Side-chain changes in a minibinder for an Activator of HSP90 ATPase 1 family protein

The target is an Activator of HSP90 ATPase 1 family protein from Bacteroidota.

Target sequence: MDRTKIELEYIFRASPALLYTFFTTPAALVRWFCDEVDINGTTYTFVWSGSEEVAELVEDIENELVRFEFEDYEPGEYLELKMEKSPVTGETILTITDFCDADEVDDQRQLWDSQMKQLRQETGG

Starting binder sequence: RQRVRRPNPWDEYIRLLLLLLLFKREGKGGKPSKRSRIRLERMAHILAIQIENEIEEEEEEQEQQQQ

The two are predicted to dock like this:
Amino acid sequence: MDRTKIELEYIFRASPALLYTFFTTPAALVRWFCDEVDINGTTYTFVWSGSEEVAELVEDIENELVRFEFEDYEPGEYLELKMEKSPVTGETILTITDFCDADEVDDQRQLWDSQMKQLRQETGG
Amino acid sequence: RQRVRRPNPWDEYIRLLLLLLLFKREGKGGKPSKRSRIRLERMAHILAIQIENEIEEEEEEQEQQQQ
């Protein structure tokens, strides 16, 4: 199965600090990302309708970048959420780097688009 | 552990429909992968939330129009 890297950009009115809390706080994560999450140290266990996905938070730069390595991703793959404030508009640019099967790129983009719509609603715009 | 979940009658229904469609799409080529199944469950979760948001918006609009 061929795996490929995808990179998506999204614009938010929310600050990097607010977005960072929505990526690392269990009460916030369940509002847009998953049904349930347990955080034990750096180990995040995400749940959707009873299906569990375990990830390790391997890089954590407050208000700037979080990187997760999921148990069922291939070695060297990751999910990265990078937050930058635009010097021109003051809006936040969220860059998502993810990995997926090469024949599922459109499906994965649609998923992120839907989740980002919800995240935008939860964070004010 | 904290979990905030709004009761949503659409969640399981949408999930089952999407799982059936995934099975149909992938059944000729083999068993659906765990990653494909999880993506579908993530999509069902977010669609259920979005449907509930639309229902709440319609209810709020009707209440405002009747006042």

Every structure and outcome here is a computed prediction, with no laboratory measurement behind it.

The first variant changes the binder's Arg1→Gln and Glu41→Ala. Arg1, at the chain's tip, rests on target Asp38, while Glu41, in the second helix, hydrogen-bonds to target Ser51. Predicted binding holds steady, and the starting design remains the baseline, the best design so far. Gln1 hydrogen-bonds to Asp38 and Ala41 lies against target Trp48, so the new contacts may offset those lost.

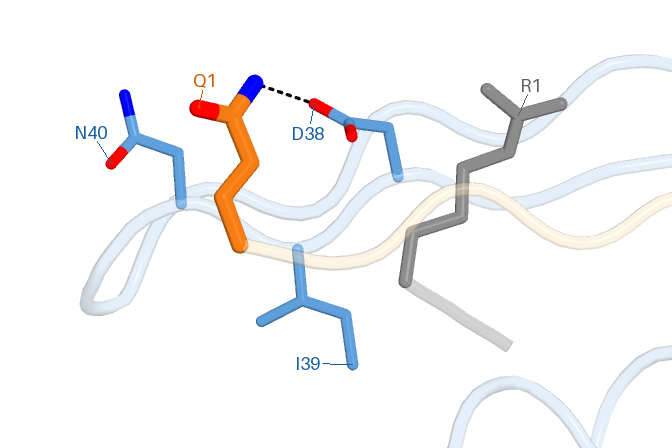
Arg1→Gln beside target Asp38, Ile39 and Asn40, with the old binder laid onto the new pose; close-ups show old side chains in gray, new ones in orange and target residues in blue. Only one of the repeated predictions is pictured each time, with dashes for its possible hydrogen bonds; the text goes by what most predictions agree on, which may be fewer bonds.

Glu26→Ala and Gln50→Asn come next. Glu26, in the first helix, sits near the like-charged target Glu104, and Gln50 hydrogen-bonds to the backbone of target Ser114. The pair is predicted to be neutral for binding and is set aside. Neither new residue keeps a steady contact. Relief of repulsion may balance the lost bond, or both may matter little.

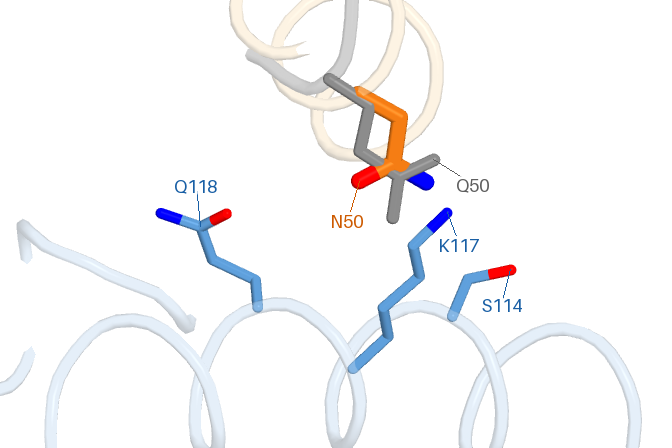
Gln50→Asn with target Ser114, Lys117 and Gln118.

Arg35→Tyr and Arg42→Gln both alter the second helix. Arg35 forms salt bridges with target Glu74 and Asp101 and bonds to the backbone of target Asp72. Arg42 lies against target Phe33, Trp48 and Leu111 and hydrogen-bonds to target Gln115. Predicted affinity declines from the baseline. No reliable bound arrangement emerges. Removing two positive charges opposite an acidic target is a plausible cause, but their shares cannot be separated.

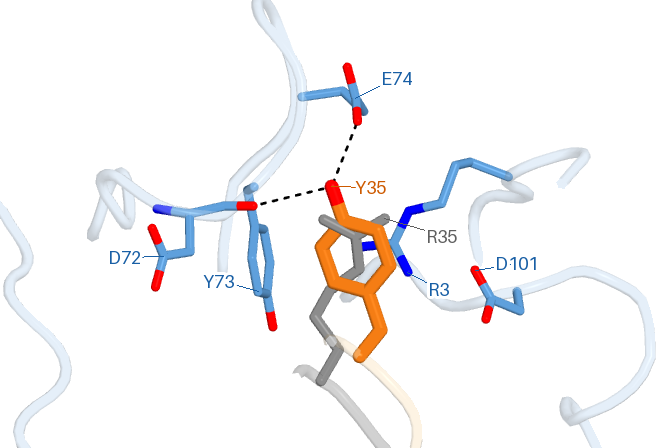
Arg35→Tyr with target Arg3, Asp72, Tyr73, Glu74 and Asp101.

Ile38→Asn and Ile49→Arg replace two nonpolar residues of the same helix. Ile38 nestles against target Trp48, Ser51 and Glu53, and Ile49 against target Gln118. Under these changes, modelled affinity moves sharply downward. The binder's placement becomes uncertain, perhaps because polar side chains serve poorly where the helix buries hydrocarbon surface.

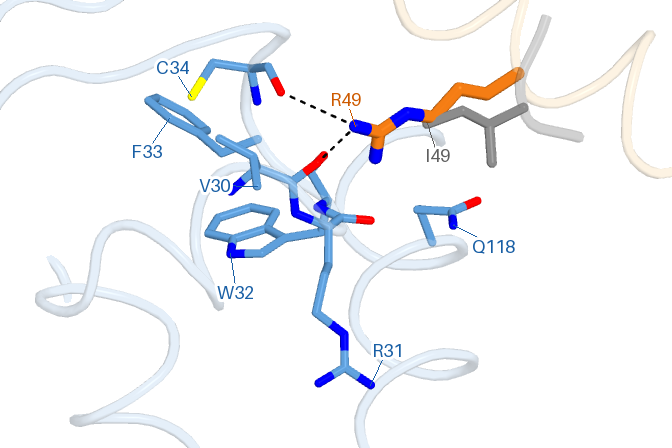
Ile49→Arg with target Val30, Arg31, Trp32, Phe33, Cys34 and Gln118.

Lys34→Leu is paired with Arg42→Gln. Lys34, early in the second helix, only grazes target Glu52, Glu53 and Asp72, while Arg42 occupies its site beside Trp48. The pair is predicted to impair recognition of the target severely, and no dependable complex is found. Glutamine can hydrogen-bond, but it lacks arginine's reach and charge, and leucine offers the acidic patch nothing.

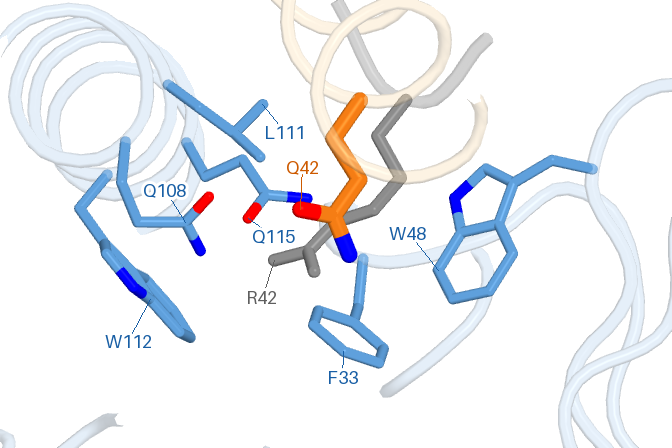
Arg42→Gln, laid onto the earlier pose, with target Phe33, Trp48, Gln108, Leu111, Trp112 and Gln115.

Arg1→Leu and Arg42→Leu put hydrocarbon in place of the arginines touching target Asp38 and the target's Phe33, Trp48, Leu111 and Gln115. This variant shows much poorer predicted binding, without a well-defined docking position. Leucine might suit the nonpolar neighbors of position 42, but it cannot hydrogen-bond to Gln115. Since an earlier variant tolerates losing Arg1, suspicion falls mainly on position 42.

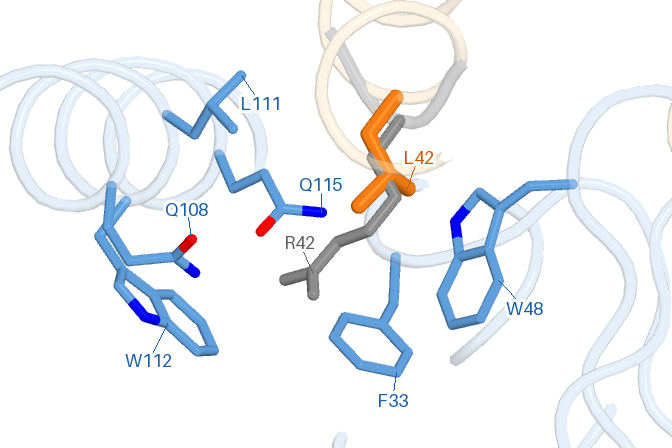
Arg42→Leu with target Phe33, Trp48, Gln108, Leu111, Trp112 and Gln115.

Arg42→Phe brings a ring to that same site, alongside Asn53→Gln. Asn53, farther along the helix, hydrogen-bonds to target Gln118 and Gln121. Predicted binding deteriorates greatly, and the binder has no trustworthy placement. Although Gln53 may contribute, aromatic character alone seems a poor substitute for arginine, whose flat, charged tip can both lie against rings and donate hydrogen bonds.

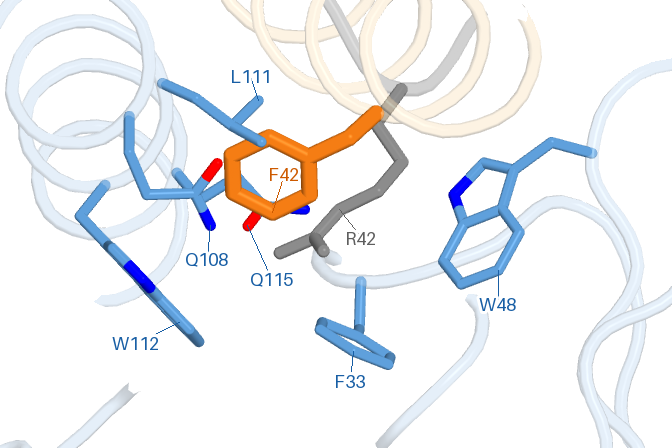
Arg42→Phe, laid onto the earlier pose, with target Phe33, Trp48, Gln108, Leu111, Trp112 and Gln115.

Val4→Tyr and Ile49→Leu act on separate parts of the binder. Val4, in the short strand, touches target Val30, and Ile49 touches target Gln118. The pair is predicted to stabilize binding and becomes the baseline. Both residues keep their partners, while binder Asp11 no longer sits close to the like-charged target Asp35. Tyrosine may cover more surface, and leucine generally favors helices more than isoleucine does, but the contacts do not settle which matters.

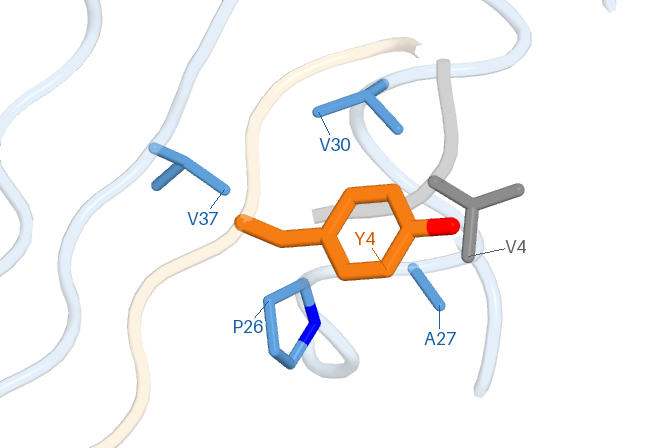
Val4→Tyr with target Pro26, Ala27, Val30 and Val37, the old binder laid onto the new pose.

Arg1→Glu is combined with the reversal Leu49→Ile. In this baseline, Arg1 forms a salt bridge with target Asp38, and Leu49 rests on target Gln118. Expected affinity declines, so both changes are dropped. Glu1 bonds instead to target Asn40, Ile49 keeps the same partner, and the salt bridges from binder Arg15 to target Asp35 and binder Arg39 to target Asp107 disappear. Either the charge reversal or the return of isoleucine could be responsible.

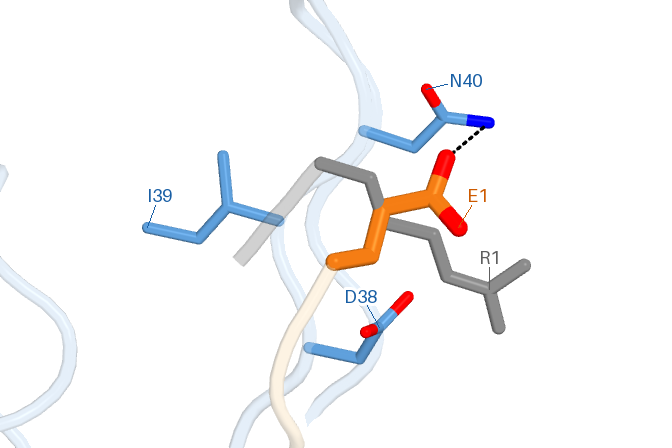
Arg1→Glu with target Asp38, Ile39 and Asn40.

Gln2→Glu and Arg39→Tyr follow. Gln2, in the strand, touches target Pro26. Arg39, in the second helix, forms salt bridges with target Glu104 and Asp107 and lies against target Gln108. Under this pair, computed affinity moves steeply downward. Glu2 keeps its contact and gains a backbone bond to target Ile39, while Tyr39 lies on target Asp107 and Leu111. The lost charge pairing is the likelier cause, though the added acid may also hurt.

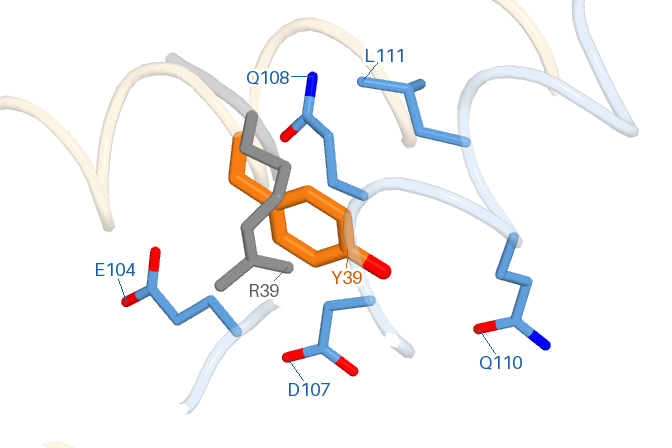
Arg39→Tyr with target Glu104, Asp107, Gln108, Gln110 and Leu111.

Lys34→Arg and Ser36→Arg sit near the start of the second helix. Lys34 just brushes target Glu52, and Ser36 hydrogen-bonds to target Glu104. The pair is predicted to enhance recognition and is carried forward as the baseline. Arg34 bonds to the Glu52 backbone and forms salt bridges with target Glu53 and Asp72, and binder Arg35 also pairs with Asp72. Arg36 makes only glancing contact with Glu104. Arginine's broad tip seems well suited to clustered acids, although the extra positive charge at 36 may help too.

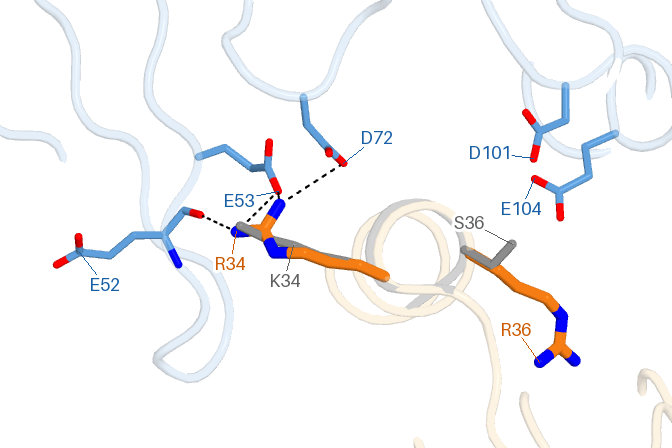
Lys34→Arg and Ser36→Arg with target Glu52, Glu53, Asp72, Asp101 and Glu104.

Glu41→Tyr comes with Asn53→Arg. Glu41 touches target Ser49 and hydrogen-bonds to target Ser51, while Asn53 bonds to target Gln118 and Gln121. The variant shows essentially unchanged predicted binding and is not kept. Tyr41 spreads over target Trp48, Ser49 and Ser51, and Arg53 keeps a bond to Gln121 while adding a salt bridge to target Glu122. Binder Ile38 loses touch with Trp48, however, and a backbone bond from binder Arg6 to target Asp35 goes, so gains and losses may cancel.

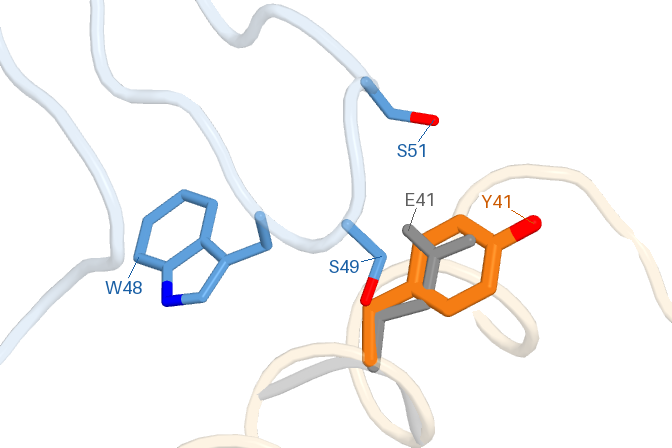
Glu41→Tyr with target Trp48, Ser49 and Ser51.

Arg5→Lys and Glu26→Phe alter the strand and first helix. Arg5 forms a salt bridge with target Glu36, and Glu26 lies near the like-charged target Asp107. Predicted binding deteriorates against the baseline. Lys5 touches Glu36 without the bridge, Phe26 finds no steady partner, and binder Arg39 loses its bridge to Asp107. The weakened charge pairing may outweigh any relief of repulsion.

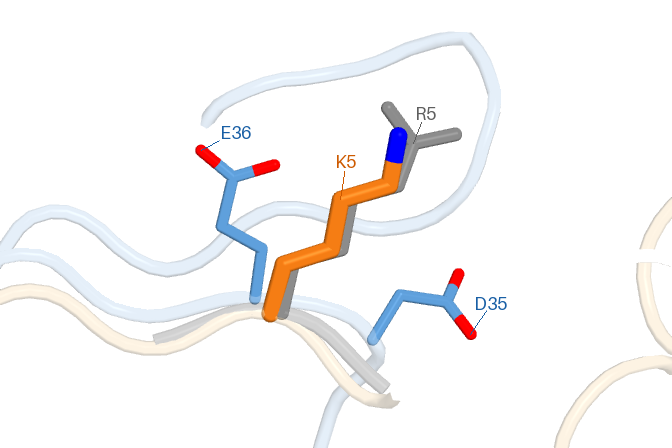
Arg5→Lys with target Asp35 and Glu36.

Arg39→Tyr and Arg42→Tyr alter successive turns of the second helix. Arg39 pairs with target Glu104 and Asp107, and Arg42 contacts target Phe33, Trp48, Leu111 and Gln115. The combination is predicted to destabilize binding strongly, leaving no credible docked structure. Tyrosine offers a ring and a hydrogen-bonding group but no positive charge, which may be what both sites need.

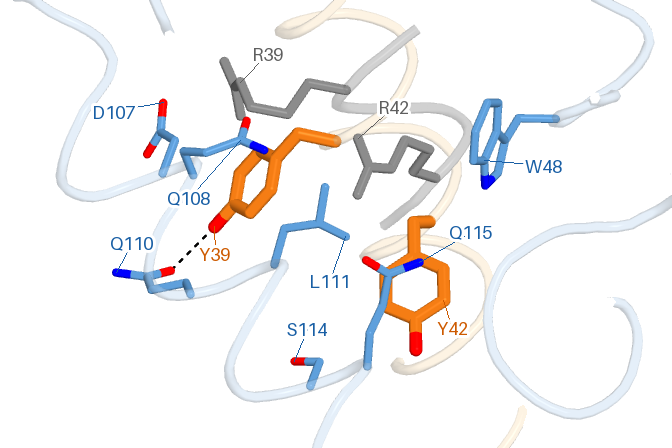
Arg39→Tyr and Arg42→Tyr with target Trp48, Asp107, Gln108, Gln110, Leu111, Ser114 and Gln115.

His45→Leu is tried with Asn53→Arg. His45, midway along the second helix, lies against target Phe33, Cys34 and Trp48, and Asn53 bonds to target Gln118 and Gln121. Predicted affinity improves, making this the baseline. Leu45 touches only Cys34, Arg53 again engages target Gln121 and Glu122, and binder Arg6 gains a bond to the Cys34 backbone and a salt bridge with target Asp35. Leucine may leave Arg6 room to settle. Because Arg53 also appears in a neutral variant, its benefit seems to depend on the accompanying change, if it contributes at all.

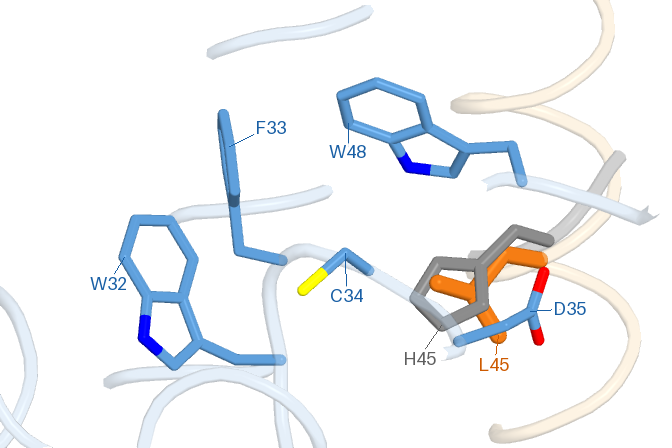
His45→Leu with target Trp32, Phe33, Cys34, Asp35 and Trp48.

Glu26→Phe is now joined with Arg42→Gln. Glu26 still sits near target Asp107, and Arg42 still spans target Phe33, Trp48, Leu111 and Gln115. Under these changes, modelled affinity moves far downward, and the bound position cannot be assigned with confidence. Phe26 may share the blame, but the improvements elsewhere do not appear to compensate for losing Arg42.

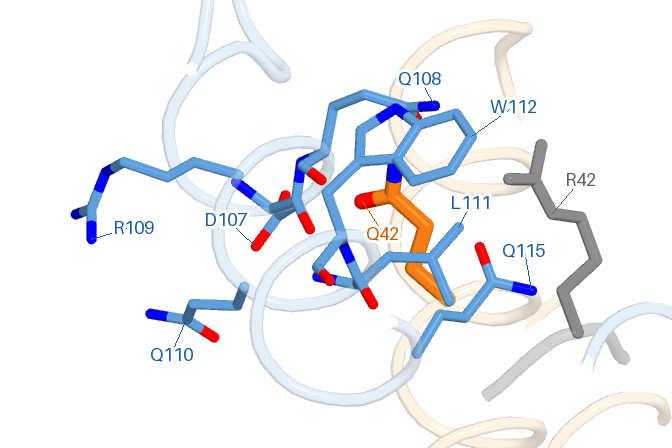
Arg42→Gln, laid onto the earlier pose, with target Asp107, Gln108, Arg109, Gln110, Leu111, Trp112 and Gln115.

The best design overall carries Val4→Tyr, Lys34→Arg, Ser36→Arg, His45→Leu, Ile49→Leu and Asn53→Arg. It is predicted to bind far better than the starting design, with a confidently modelled interface.

Final binder sequence: RQRYRRPNPWDEYIRLLLLLLLFKREGKGGKPSRRRRIRLERMALILALQIEREIEEEEEEQEQQQQ

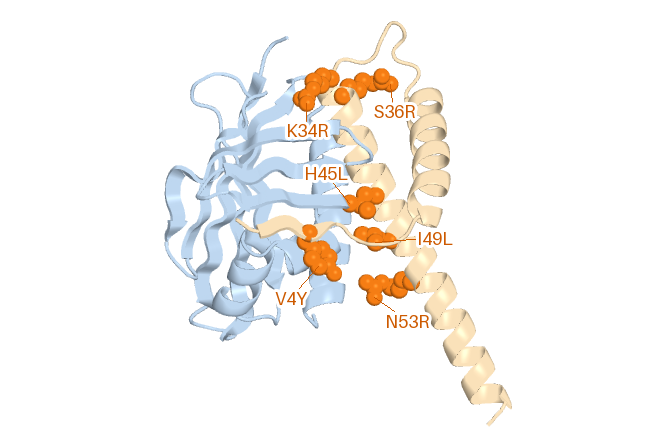
The whole final complex, with the target pale blue, the binder pale orange and the side chains that differ from the start as orange spheres.

Against this target, the predictions favor a helix that combines arginines with compact nonpolar residues. The clearest preference is for binder Arg42, against target Phe33, Trp48 and Leu111 and bonded to Gln115. Every variant with glutamine, leucine, phenylalanine or tyrosine there fares worse, though each carries a second change. Binder Arg34 and Arg35 meet the acidic patch of target Glu53, Asp72, Glu74 and Asp101, Arg39 pairs with target Glu104 and Asp107, and Arg53 reaches target Glu122. Nonpolar side chains fill the rest of the face: binder Ile38 on target Trp48, Met43 on Leu111, Leu45 on Cys34, and Ile46 and Leu49 on Gln118.

The binder's strand supplies another anchor, pairing its backbone with target Asp35, Val37 and Ile39. There the favored design lays Tyr4 over target Pro26, Ala27 and Val30, and sets arginines against target Asp35, Glu36 and Asp38. Binder positions 41 and 50 appear more forgiving. The predictions argue against removing the helix's interface arginines, making positions 38 and 49 polar together, or adding acids at the binder's amino terminus. Since all changes come in pairs, these preferences are firmest where several variants agree.